User: How does this nanobody sit on its target, a HIT domain-containing protein from unclassified Frankia?

Target: MRRYAGSVAFTPLNPATRGHTLVVPNRHHEGIWDVDRSTWQGLMGVVHLVAGKLRQELRPDGINIIQSTGEAATQTMFHLHVHLVPRYAGDAMGPIWPTREVHRASP

Starting nanobody: QVQLVESGGGLVQPGGSLRLSCAASGFTFSKVAMSWVRQAPGEGFEWVSSILPLGVVFDGDSAKGRFTTSRDDAKNTLYLQMSNLQPEDTGVYYCATIDFSTPSGGFGSWGQGTQVTVSS

Predicted complex (target, then binder):
Amino acid sequence: MRRYAGSVAFTPLNPATRGHTLVVPNRHHEGIWDVDRSTWQGLMGVVHLVAGKLRQELRPDGINIIQSTGEAATQTMFHLHVHLVPRYAGDAMGPIWPTREVHRASP
Amino acid sequence: QVQLVESGGGLVQPGGSLRLSCAASGFTFSKVAMSWVRQAPGEGFEWVSSILPLGVVFDGDSAKGRFTTSRDDAKNTLYLQMSNLQPEDTGVYYCATIDFSTPSGGFGSWGQGTQVTVSS
Repeated sequence: MRRYAGSVAFTPLNPATRGHTLVVPNRHHEGIWDVDRSTWQGLMGVVHLVAGKLRQELRPDGINIIQSTGEAATQTMFHLHVHLVPRYAGDAMGPIWPTREVHRASP
Repeated sequence: QVQLVESGGGLVQPGGSLRLSCAASGFTFSKVAMSWVRQAPGEGFEWVSSILPLGVVFDGDSAKGRFTTSRDDAKNTLYLQMSNLQPEDTGVYYCATIDFSTPSGGFGSWGQGTQVTVSS
């Protein structure tokens, strides 16, 4: 757990992968629609910094940076939060995109 | 096993004060974000406040200026200090864990709730 300028970073209760980290602004916003640009920029600065630390400490094969706003994007916790999810070959977190979904449009 | 037990509810007159407690066990309390949520009779749940690890607090509209949320990690206890209570604050008050484990997040475990009744 660590404080950053304008944000706090901590581990979720049930991490998706080793090193899964949340970054949350110090002021309440529900999602991207109601956060001001300056707060969003500060938040993304912290996210970038934390991603660098995760790369150095854990040497993941990749990373997903995920923010979900609204029920259609599966948001059920209306506190603006950004997931940093380190990715490893064969990890338990599958693809974040539909598999071959674009092929349903080809005859 | 996660357990959350609320206490401190009761009957108060308008303008009165109450302090609610939520005793937590079965998890590392200091590492978990928590919320207070309330439900008035015949209504849905209303988010009251949340508190993150390291003590960052978010207040809902109903809490701003009147309610103070705090945590005592040494005692595994979440608190809600309510002041200037009004009849519209009547309801059952629950504490809940916040589960940020999926991109969607959500409330995890809930207590049984404590009744707050504000009437003349």

Reply: The binder's CDR2 covers the target's first three residues, V8, F10 and the stretch around V24 to H28. Binder W47, S50 and F58 meet target H79, while CDR3 gathers I98, F100 and F107 around target M77. Numbering runs sequentially along each chain. All structures and outcomes here are computed, not measured.

User: What does the binder mutation G105L do?

Reply: The predicted effect is neutral, so it is not kept. Glycine's backbone hydrogen bond to target T76 gives way to a glancing contact, suggesting that leucine has little to bury itself against.

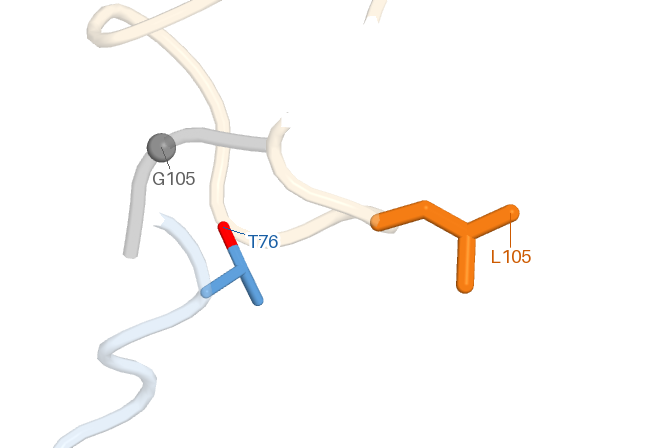
G105L near target T76, with the old residue gray, the new one orange and the target blue. The close-ups each come from a single predicted structure, whose polar contacts are dashed; the description keeps to bonds found in a majority of the models.

User: And G105R?

Reply: It is predicted to strengthen binding and joins the parent sequence. Arginine keeps the backbone bond to target T76, and binder F100 gains one to target H83. The benefit may be indirect, through the loop's shape.

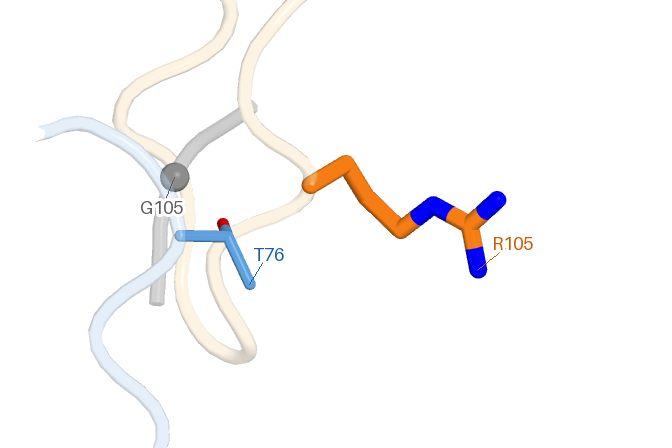
G105R beside target T76.

User: What about S50Y+I98Y?

Reply: The predicted effect is strongly negative. In the parent sequence, S50 hydrogen-bonds to target H79, and I98 rests against target M77. This candidate cannot be placed reliably, so crowding by the larger side chains is only a guess.

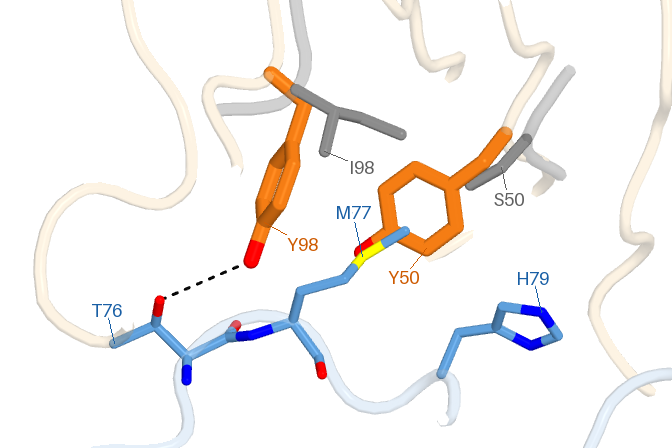
S50Y+I98Y with target T76, M77 and H79.

User: How does I98L+G106L fare?

Reply: It is predicted to destabilize the complex greatly. Both leucines touch target M77, but position 106 trades its backbone bond to target T76 for packing. Binder S50 also loses target H79, and binder W47 loses target H28, suggesting that the pair shifts the nanobody.

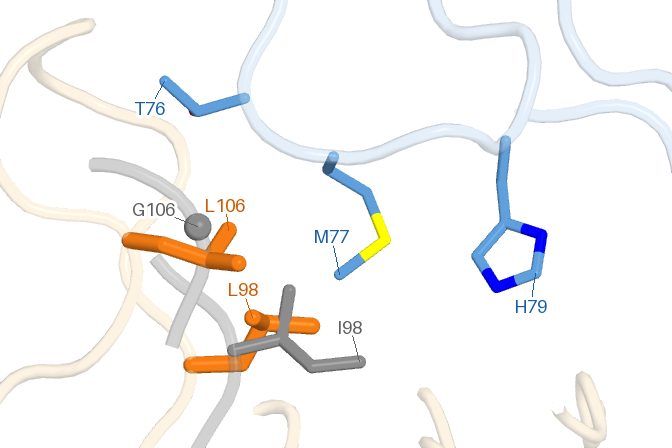
I98L+G106L with target T76, M77 and H79.

User: What happens with K31S in CDR1?

Reply: Predicted binding is essentially unchanged, and the parent sequence stays. Either residue only grazes the target around M1 and T11, so probably little is at stake.

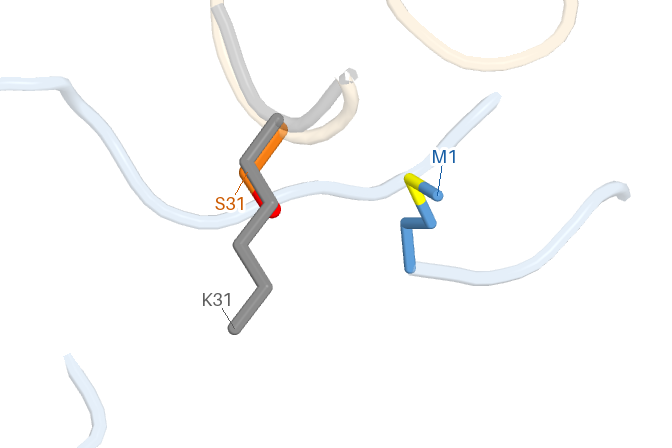
K31S near target M1.

User: And F58I+F107P?

Reply: Together they are predicted to weaken binding sharply. Binder F58 spans target V24, R27, H28 and H79, whereas isoleucine reaches only H28. Proline gives up target M77, and binder R105 loses its bond to target T76. Either lost aromatic ring could be responsible.

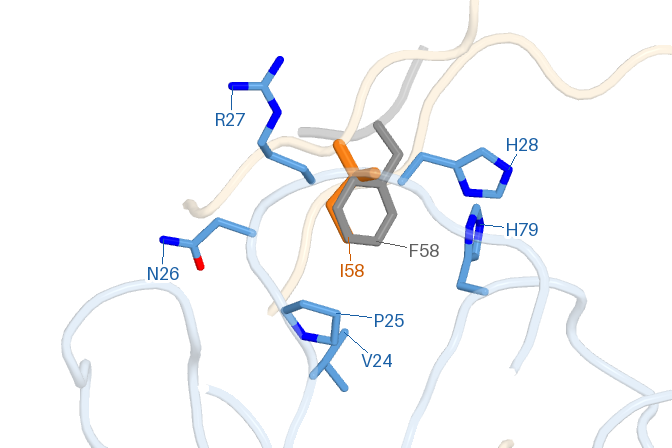
F58I with target V24 to H28 and H79.

User: What does F58K do alone?

Reply: It is predicted to diminish binding greatly. Lysine hydrogen-bonds to the backbone of target P25, N26 and R27 and still touches H28 and H79, but packing against V24 and R27 goes, as does binder R105's bond to target T76. Polar bonds seem a poor substitute for the ring's broad face.

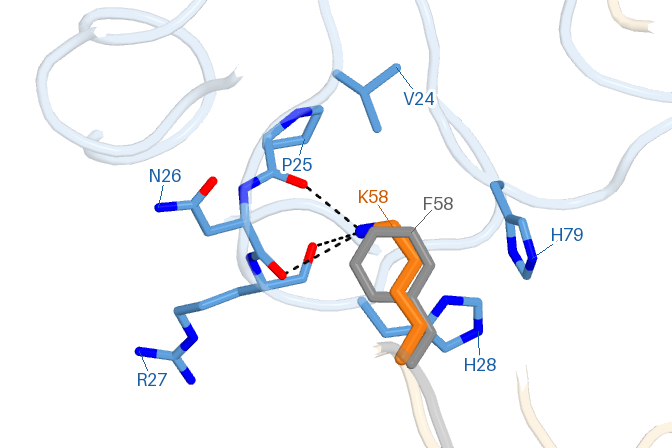
F58K with target V24 to H28 and H79.

User: How about L54I+F107D?

Reply: A large negative effect is predicted, with no dependable pose. In the parent sequence, L54 lies against target M1, R2, R3 and V8, and F107 against target M77. A charge beside methionine or altered branching at 54 could hurt, but the two cannot be separated.

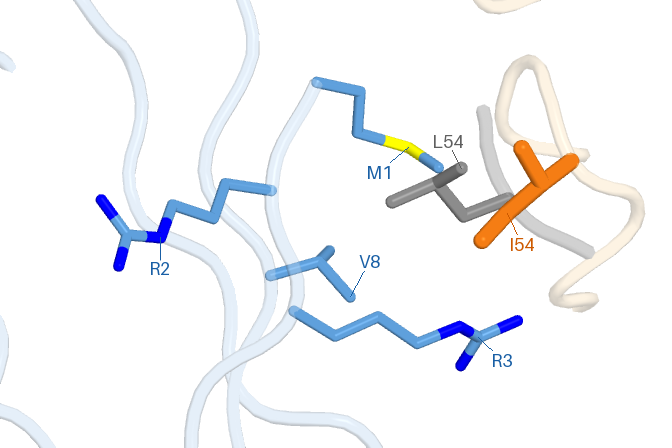
L54I with target M1, R2, R3 and V8.

User: And V56N?

Reply: This mutation is predicted to weaken binding severely. Valine nestles against target V8 and N26, while asparagine instead hydrogen-bonds to N26. That bond probably cannot repay the lost packing and the cost of stripping water from an amide.

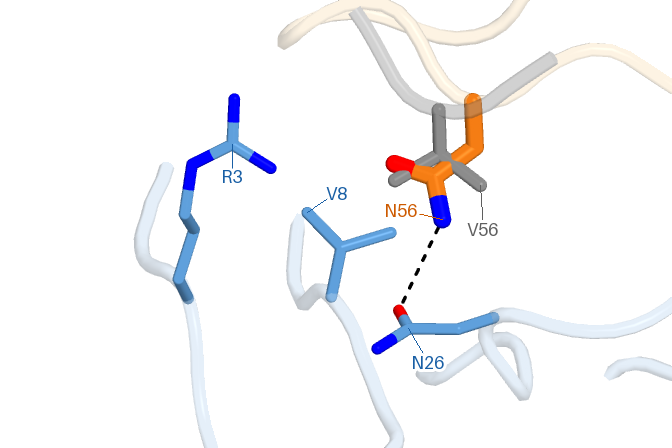
V56N with target R3, V8 and N26.

User: What comes of F58N+F100M?

Reply: The pair is predicted to destabilize the complex greatly, and its pose is uncertain. It removes both the ring at 58 and the one at 100, which contacts target F10, L22, M77, H79 and H81. Lost aromatic packing is a plausible cause, though each mutation's share is unknown.

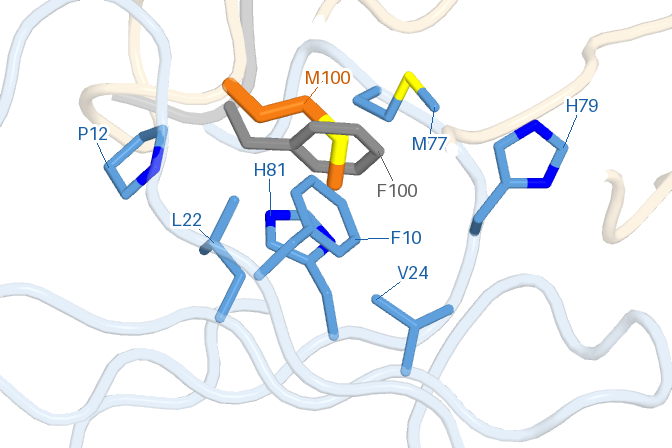
F100M with target F10, P12, L22, V24, M77, H79 and H81.

User: What about F58H?

Reply: The predicted effect is negative. Histidine still lies against target R27 and H28, and hydrogen-bonds to H79 and the backbone of P25 and N26, but loses V24. Retaining a flat ring may explain why it costs less than lysine.

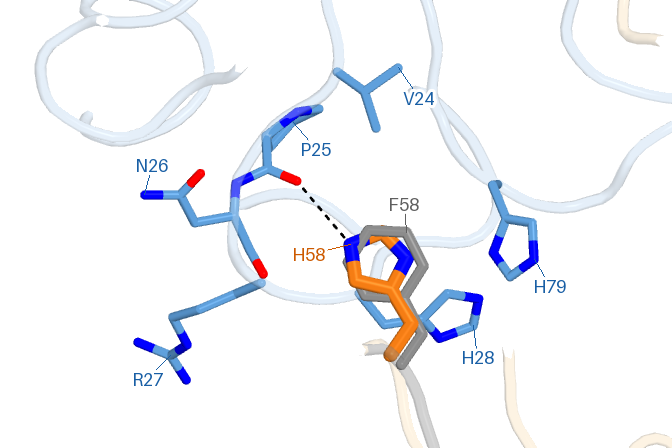
F58H with target V24 to H28 and H79.

User: How does S30T+L54Y do?

Reply: It is predicted to diminish binding sharply. Tyrosine keeps target R2, R3 and V8, but both mutated positions lose target M1, and binder F100 loses its backbone bond to target H83. Leucine may fit this corner better, although S30T could contribute.

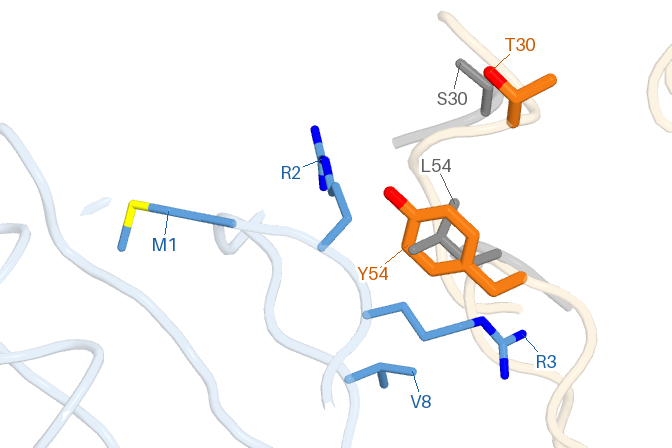
S30T+L54Y with target M1, R2, R3 and V8.

User: What does I98S do in CDR3?

Reply: The predicted effect is strongly negative. Isoleucine presses against target M77, which the small, polar serine scarcely reaches. Binder W47's packing and S50's hydrogen bond with target H79 also go, as does binder V32's contact with target L13. The isoleucine therefore seems to support the surrounding interface too.

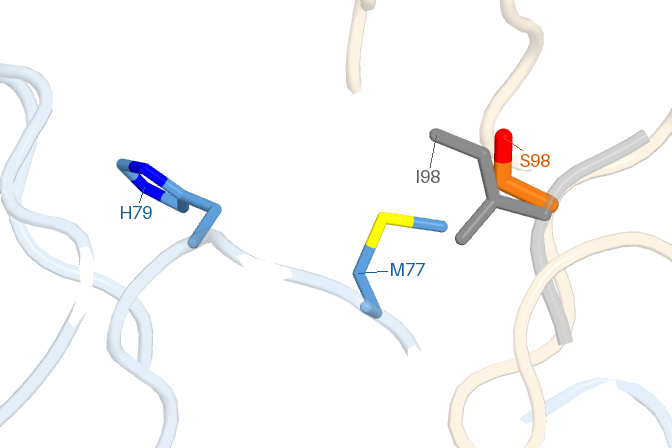
I98S with target M77 and H79.

User: And T102P+F107Y?

Reply: This candidate is predicted to boost binding and becomes the parent sequence. Tyrosine preserves aromatic contact with target M77. Threonine only brushes target H83, and proline only brushes T74 and H83. Binder D99 gains packing against target L13, though binder R105 loses its bond to target T76. Proline may stiffen CDR3 usefully, but neither mutation is tested alone.

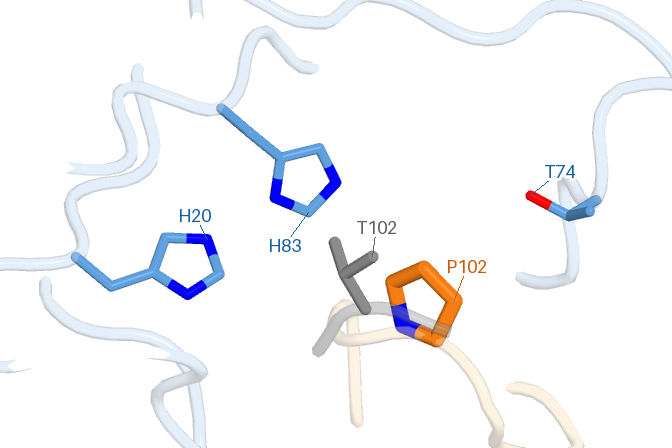
T102P with target H20, T74 and H83.

User: What happens with P53R+R105K?

Reply: Together they are predicted to weaken binding greatly, so the parent sequence stays. Proline in CDR2 sits against target M1 and F10. Arginine keeps M1 but exchanges F10 for a hydrogen bond to the backbone of target T11, while either residue at 105 just skims target T76. In CDR3, S101 and P102 gain contacts, but D99 loses target L13 and N14. The lost nonpolar packing and the rearranged loop may both matter, though neither mutation is isolated.

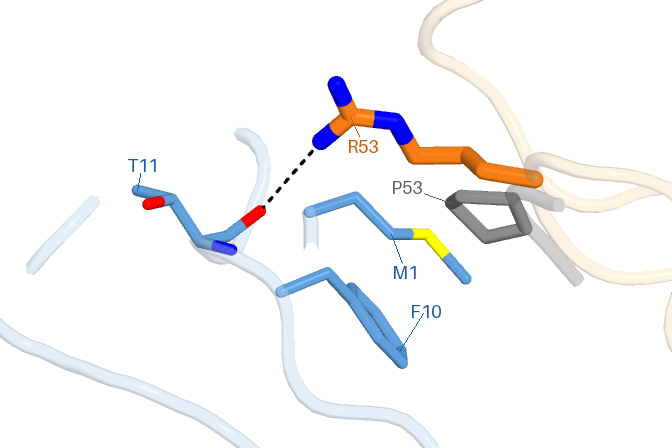
P53R with target M1, F10 and T11.

User: How about K31S+G55D?

Reply: The pair is predicted to stabilize the complex and is carried forward. Position 31 still only grazes the target. Glycine at 55 lightly touches target R3, and aspartate has no lasting contact. Since K31S alone is neutral on an earlier parent sequence, G55D is the likelier contributor. The contacts do not explain the gain, although both mutations make the binder more negative, which might suit target R2 and R3 nearby.

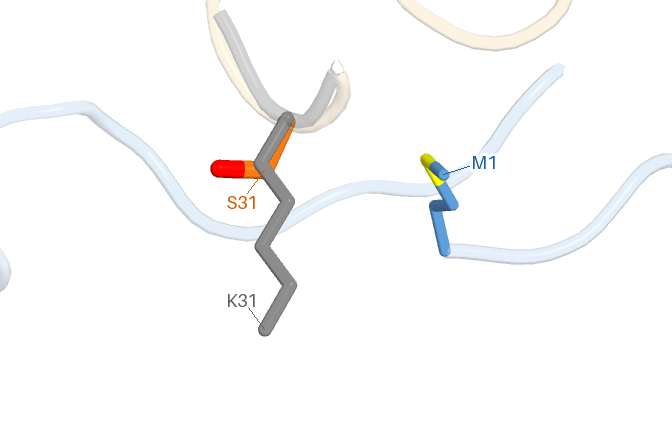
K31S near target M1.

User: And S30I+F100D?

Reply: A large negative effect is predicted. Isoleucine makes fuller contact with target M1 than serine does. Aspartate keeps target M77 and H81 and hydrogen-bonds to H81, but gives up the ring's contacts with target F10 and L22. Binder S104 also loses its backbone bond to target T76. Placing a charge in this largely nonpolar pocket is the probable cost, though S30I could share in it.

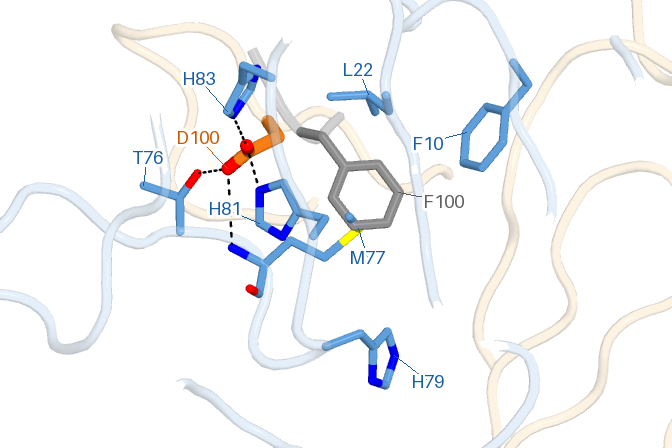
F100D with target F10, L22, T76, M77, H79, H81 and H83.

User: Which design comes out best overall?

Reply: It carries K31S+G55D+T102P+G105R+F107Y and is predicted to bind far more strongly than the starting nanobody, with a confidently modelled interface.

Final nanobody: QVQLVESGGGLVQPGGSLRLSCAASGFTFSSVAMSWVRQAPGEGFEWVSSILPLDVVFDGDSAKGRFTTSRDDAKNTLYLQMSNLQPEDTGVYYCATIDFSPPSRGYGSWGQGTQVTVSS

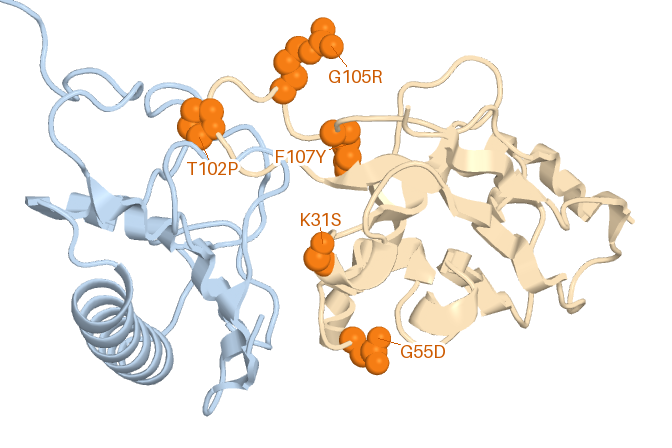
The final complex, with the target pale blue, the binder pale orange and the mutated side chains as orange spheres.

User: What does this target want from a binder?

Reply: The predictions favor keeping a nonpolar and aromatic core. That means phenylalanine at binder 58 against target V24, R27, H28 and H79, and valine at 56 against target V8 and N26. Around target M77, they favor isoleucine at 98 and, judging from paired mutations, aromatic rings at 100 and 107. Paired mutations also support keeping binder P53 and L54 by the target's N-terminus, and the small S50 and G106, which hydrogen-bond to target H79 and T76 respectively.

They disfavor swapping core side chains for polar or charged ones, even when new hydrogen bonds form, and probably added bulk at 50 or 106. The predicted gains come with changes mostly at the rim: arginine at 105, proline at 102 together with tyrosine at 107, and aspartate at 55 together with serine at 31.